Student: Which surface does the binder cover on this target, NADH dehydrogenase [ubiquinone] 1 alpha subcomplex assembly factor 3 from Polymorphobacter arshaanensis?

The target is: MRPKTRRAANASRRVPNALRRASSRMLKFEPQHTDALLVEGYAGRGFVVGGNVWPEGVLVSARAVWALTALDCDAFTALETAEPAIELVLIGTGSTMQRPDLALLKALQAKGWATEFMDSRAAARTYNVLVNEGRHVAAGLLAT

The starting nanobody is: EVQLVESGGGLVQAGGSLRLSCVASGIGANLYLMAWYRQPPGNERDWVATILGELIFYADSVKGRFTVSRDNAKNTLYLQMNSLEPEDTATYYCWDTSNDIWGQGTLVTVSS

Tutor: Mainly two strands, carrying target L88, E116 and M118, and a helix running through R125, V129 and L130. The binder's Y32 in CDR1 hydrogen-bonds to E116, CDR2 lies over the strands, and CDR3 and framework W47 meet the helix. Numbering is sequential along each chain, with no antibody scheme. All structures and outcomes here are computed, not measured.

Student: Would the binder substitutions L52D, L55K and F57N tighten or loosen the grip?

Tutor: Loosen it greatly, by prediction. In the parent, our best design so far, these CDR2 residues cover target E116, M118, L88, L130 and R135. The variant has no reliable pose. Losing so much nonpolar surface may be the cause, but no single substitution can be blamed.

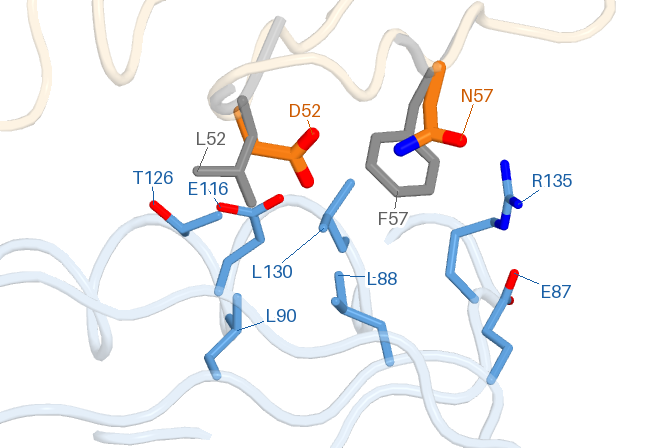
L52D and F57N on the parent's pose near target L88, E116, L130 and R135, with old side chains gray, new ones orange and target residues blue. These views use one predicted model apiece and draw its polar contacts as dashes; the description keeps to bonds found in a majority of the models.

Student: What happens with L52G, L55K and N99T?

Tutor: Predicted binding deteriorates sharply, and the placement is uncertain. Both leucines that rest on the strands are gone, while N99 in CDR3 only grazes target R125 in the parent. That makes the leucines the likelier suspects.

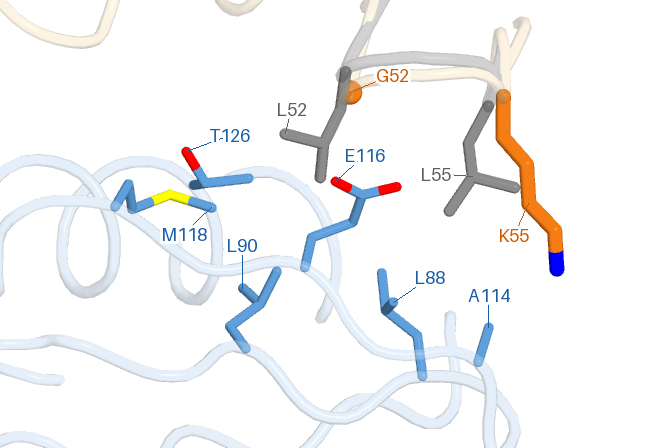
L55K and L52G on the parent's pose near target L88, E116 and M118.

Student: Does binding go down after G53S?

Tutor: No, it is predicted to go up, and this variant becomes the parent. The CDR2 glycine has no steady contact, whereas serine brushes target E116. Binder K63 also approaches target R135, a like charge. These contacts explain little; perhaps serine steadies the loop.

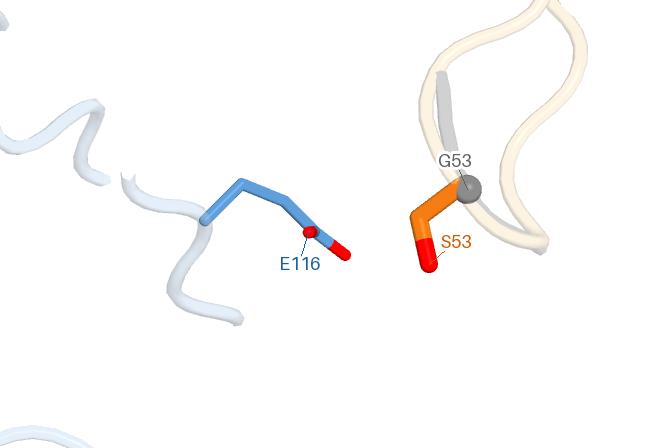
G53S beside target E116, with the old binder laid onto the new pose.

Student: Would E54D, L55D and F57Y help or hurt?

Tutor: Hurt badly, the predictions say. The parent's L55 leans on target L88, and F57 on L130 and R135, while E54 has no steady partner. The variant finds no dependable pose, so the cause is unresolved.

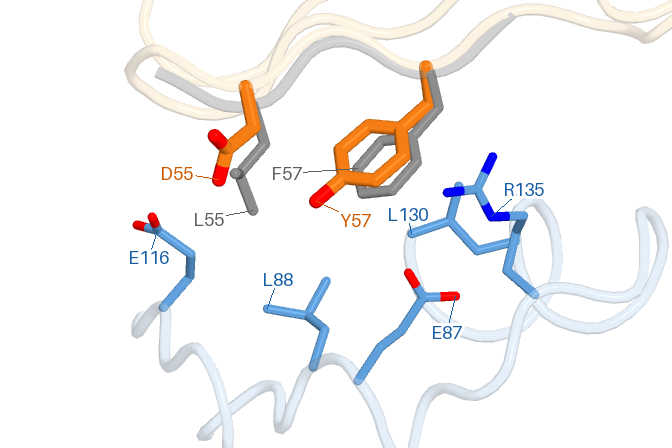
F57Y and L55D on the parent's pose near target L88, E116, L130 and R135.

Student: What's the effect of L55D alone?

Tutor: Strongly negative in the prediction, with no trustworthy pose. Aspartate removes the leucine's contact with target L88 and brings negative charge near E116, which this parent apparently cannot accommodate.

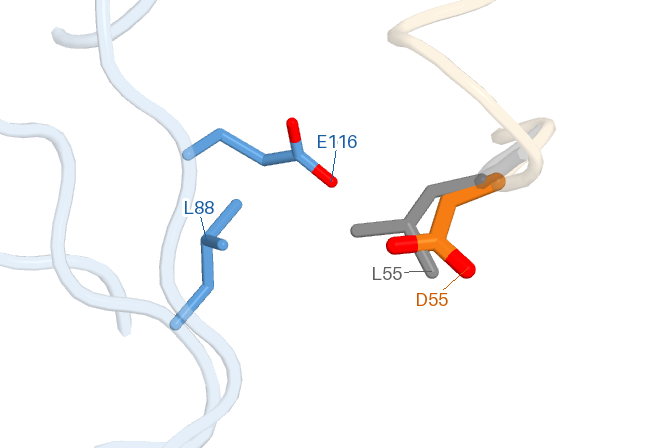
L55D on the parent's pose near target L88 and E116.

Student: What is the expected effect of E54D alone?

Tutor: It is expected to diminish binding greatly. Neither acid touches the target steadily, yet the pose shifts and binder K63 leaves target R135. The contacts don't explain the loss; the shorter side chain might alter the loop's shape.

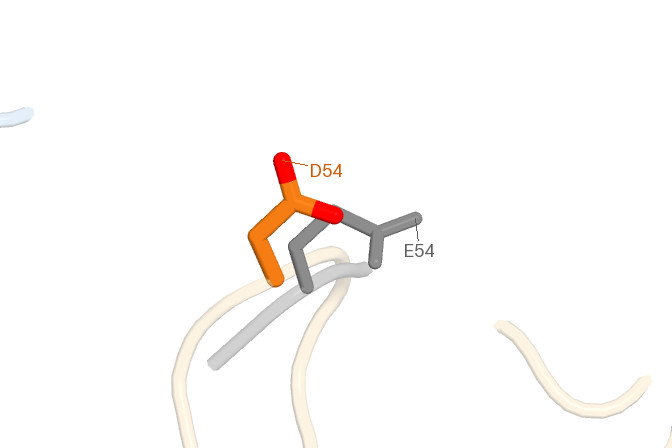
E54D, with no target residue close enough to draw.

Student: Would L55F tighten or loosen the grip?

Tutor: Loosen it, according to the model. The ring lies against target A114 and E116 instead of L88, and the pose moves. Binder S53 gains a hydrogen bond to E116, but evidently neither that nor being hydrophobic is enough.

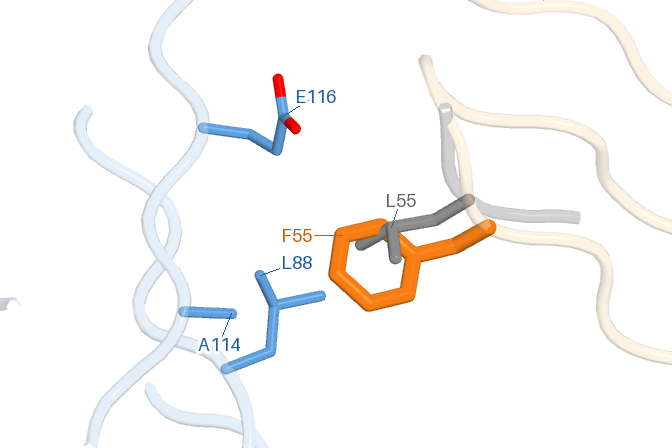
L55F near target L88, A114 and E116.

Student: What happens with L55D, F57Y and S98K?

Tutor: Modelled binding deteriorates severely, leaving no credible pose. In the parent, S98 in CDR3 makes a backbone hydrogen bond with target R125, and lysine might repel that arginine. But L55D alone is already very damaging here, so the other substitutions can't be judged.

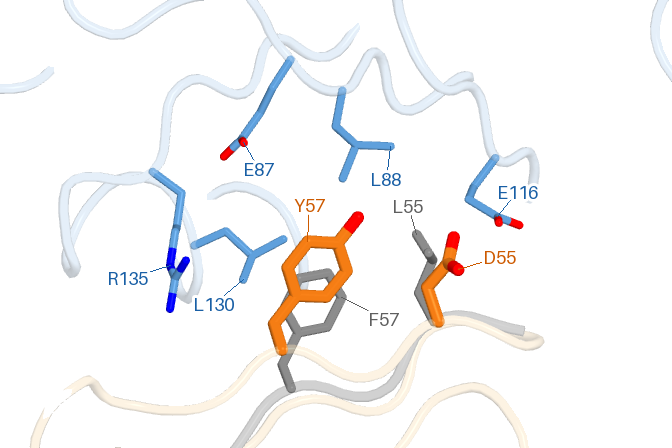
F57Y and L55D near target L88, E116, L130 and R135.

Student: Does binding go down after L33D?

Tutor: Yes, steeply in the prediction, and the pose becomes uncertain. This CDR1 leucine lightly touches target M118, A122 and T126. Burying a charge against that largely nonpolar patch is probably costly.

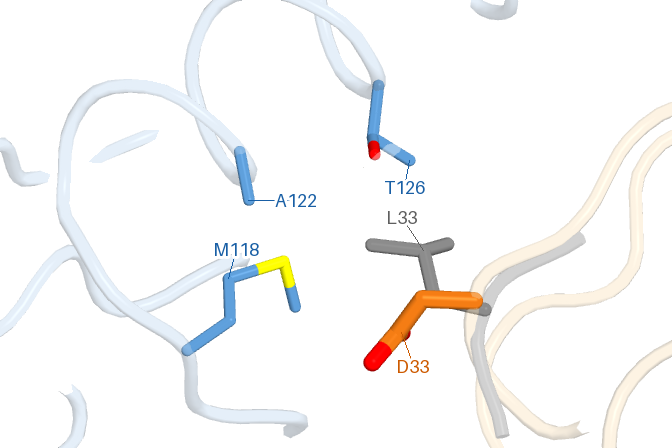
L33D on the parent's pose near target M118, A122 and T126.

Student: Would F57Y alone help or hurt?

Tutor: Neither, as modelled, so the parent stays. Tyrosine keeps the ring's contacts with target L130 and R135 and also reaches L88, while binder Y32 gains a hydrogen bond to the backbone of target F117. Either ring seems to serve.

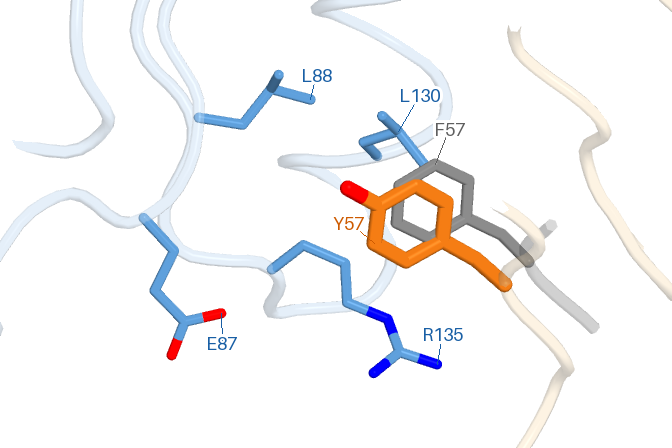
F57Y near target L88, L130 and R135.

Student: What's the effect of T97I?

Tutor: Neutral, by prediction, and it is not kept. This CDR3 position retains its backbone hydrogen bond with target R125, and isoleucine adds contact against that arginine. The bond from binder Y32 to target F117 appears again, without clear benefit.

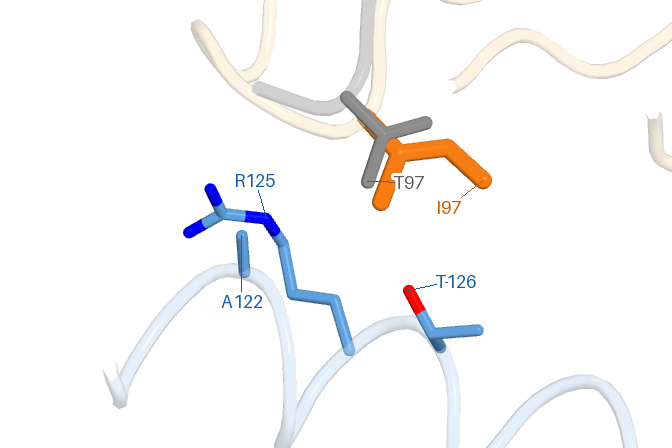
T97I near target A122, R125 and T126.

Student: What is the expected effect of L52R, S53N and T97E?

Tutor: They are expected to diminish binding heavily. The parent's L52 and S53 touch target E116, and T97 bonds to R125. The new charges look complementary to those partners, yet no convincing pose emerges. Poor fit could outweigh the attraction.

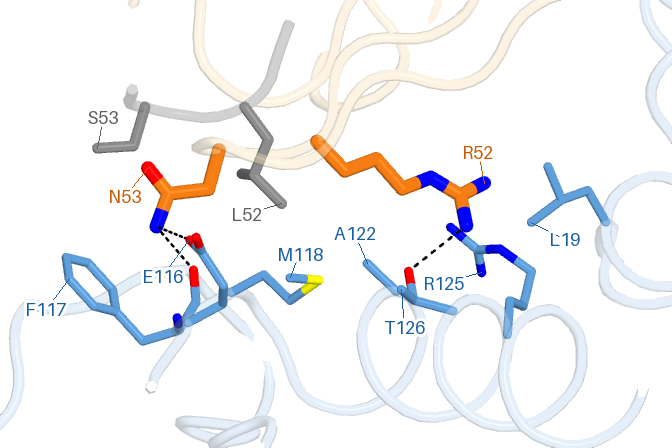
L52R and S53N near target E116, M118 and T126.

Student: Would L33M tighten or loosen the grip?

Tutor: Loosen it considerably, the model suggests. Methionine presses on target M118 but gives up leucine's light touch on A122 and T126, and the binder shifts. Since aspartate also fares badly, shape probably matters here as well as polarity.

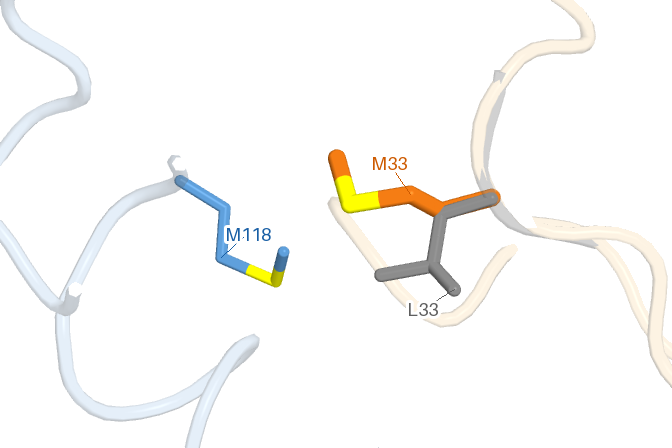
L33M beside target M118, with the old binder laid onto the new pose.

Student: What happens with L33P, L55D and T97I?

Tutor: Predicted binding improves greatly, and this variant becomes the parent. The pose shifts, and proline sits against target M118 and A122, which leucine only skims. I97 contacts A122 and R125, keeping the backbone bond. D55 trades L88 for contact and a backbone hydrogen bond with E116, despite their like charges. Binder S53 now hydrogen-bonds to E116, and L52 reaches target T126.

On the previous parent, L55D alone is very harmful and T97I neutral. Proline may reseat the binder so that aspartate is tolerated, but L33P is not tested alone, so the credit belongs to the combination.

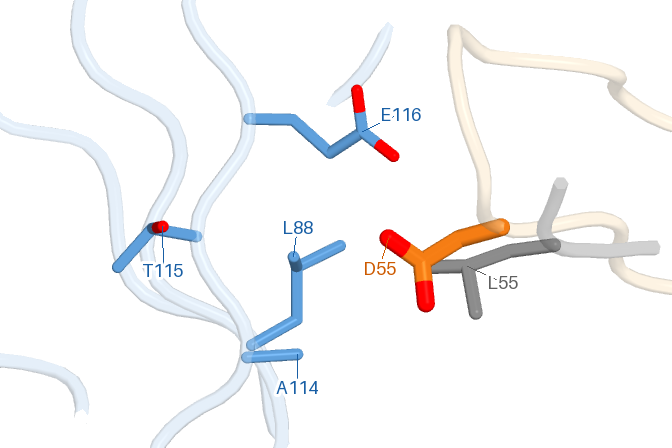
L55D near target L88, A114, T115 and E116.

Student: Does binding go down after D55H?

Tutor: No, it is predicted to stay level, so D55 remains. Histidine keeps the backbone bond to target E116, removes the like-charge pairing, and adds a hydrogen bond to E116 and contact with A114. Binder S53 loses a hydrogen bond to E116, which may offset those gains.

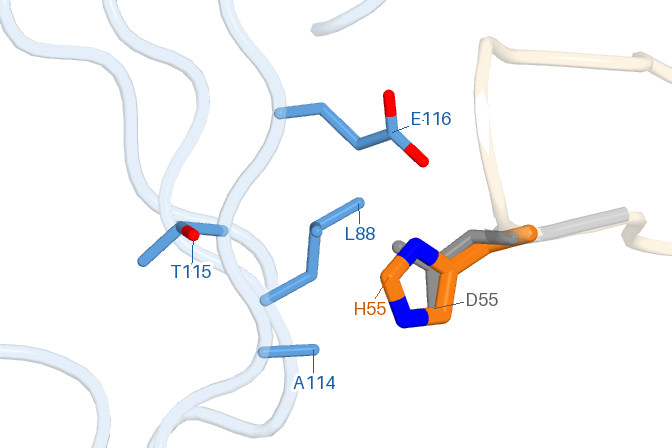
D55H near target A114, T115 and E116.

Student: Would L52V help or hurt?

Tutor: Hurt substantially, in the prediction. Leucine spans target E116 and T126, whereas valine reaches only E116. The pose shifts, and binder S53 loses a hydrogen bond to E116. Leucine's extra length seems to matter.

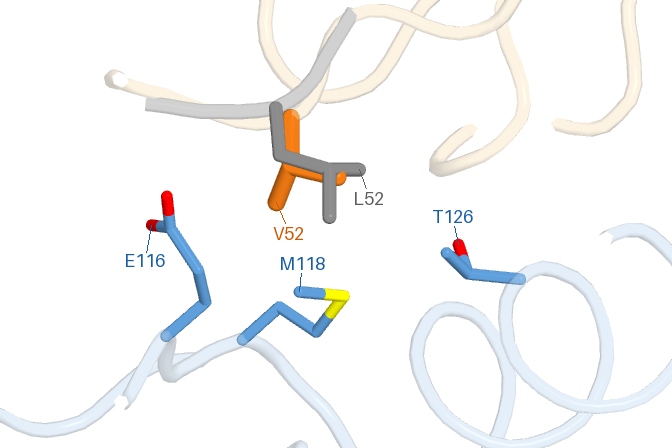
L52V near target E116, M118 and T126, with the old binder laid onto the new pose.

Student: Which design is best overall?

Tutor: The one carrying L33P, G53S, L55D and T97I. Its interface is confidently modelled, and it is predicted to bind far better than the start.

Its sequence is: EVQLVESGGGLVQAGGSLRLSCVASGIGANLYPMAWYRQPPGNERDWVATILSEDIFYADSVKGRFTVSRDNAKNTLYLQMNSLEPEDTATYYCWDISNDIWGQGTLVTVSS

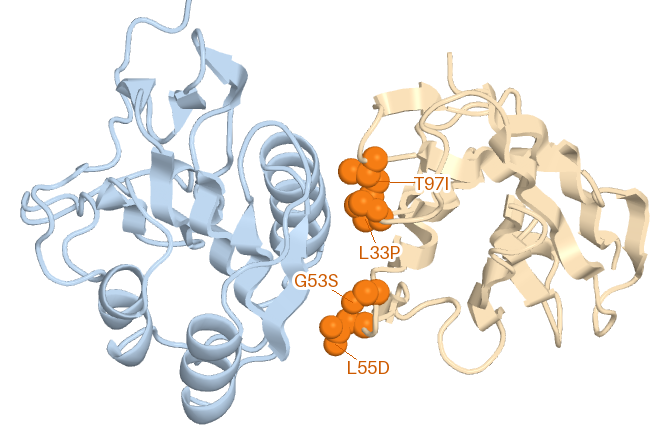
The whole final complex, target pale blue and binder pale orange, with side chains that differ from the start as orange spheres.

Student: So what does this target want from a binder?

Tutor: The predictions favor hydrogen bonds around target E116, supplied by binder Y32, S53 and backbone contacts at 53 to 55. Beside these they favor close nonpolar fit: leucine at 52 reaching target T126, an aromatic ring at 57 over L88, L130 and R135, and, within the successful combination, proline at 33 against M118 and A122.

On the helix, binder W47 and W95, never varied, cover target V129. Target R125 is held by backbone bonds from binder 97 and 98 and a salt bridge from D100, with isoleucine at 97 lying alongside.

The predictions disfavor shortening L52 or E54, aspartate or methionine at 33, and stripping several hydrophobic side chains from CDR2 together. Position 55 depends on its surroundings: leucine does best in the earlier pose, while aspartate or histidine serves once P33 and I97 are present.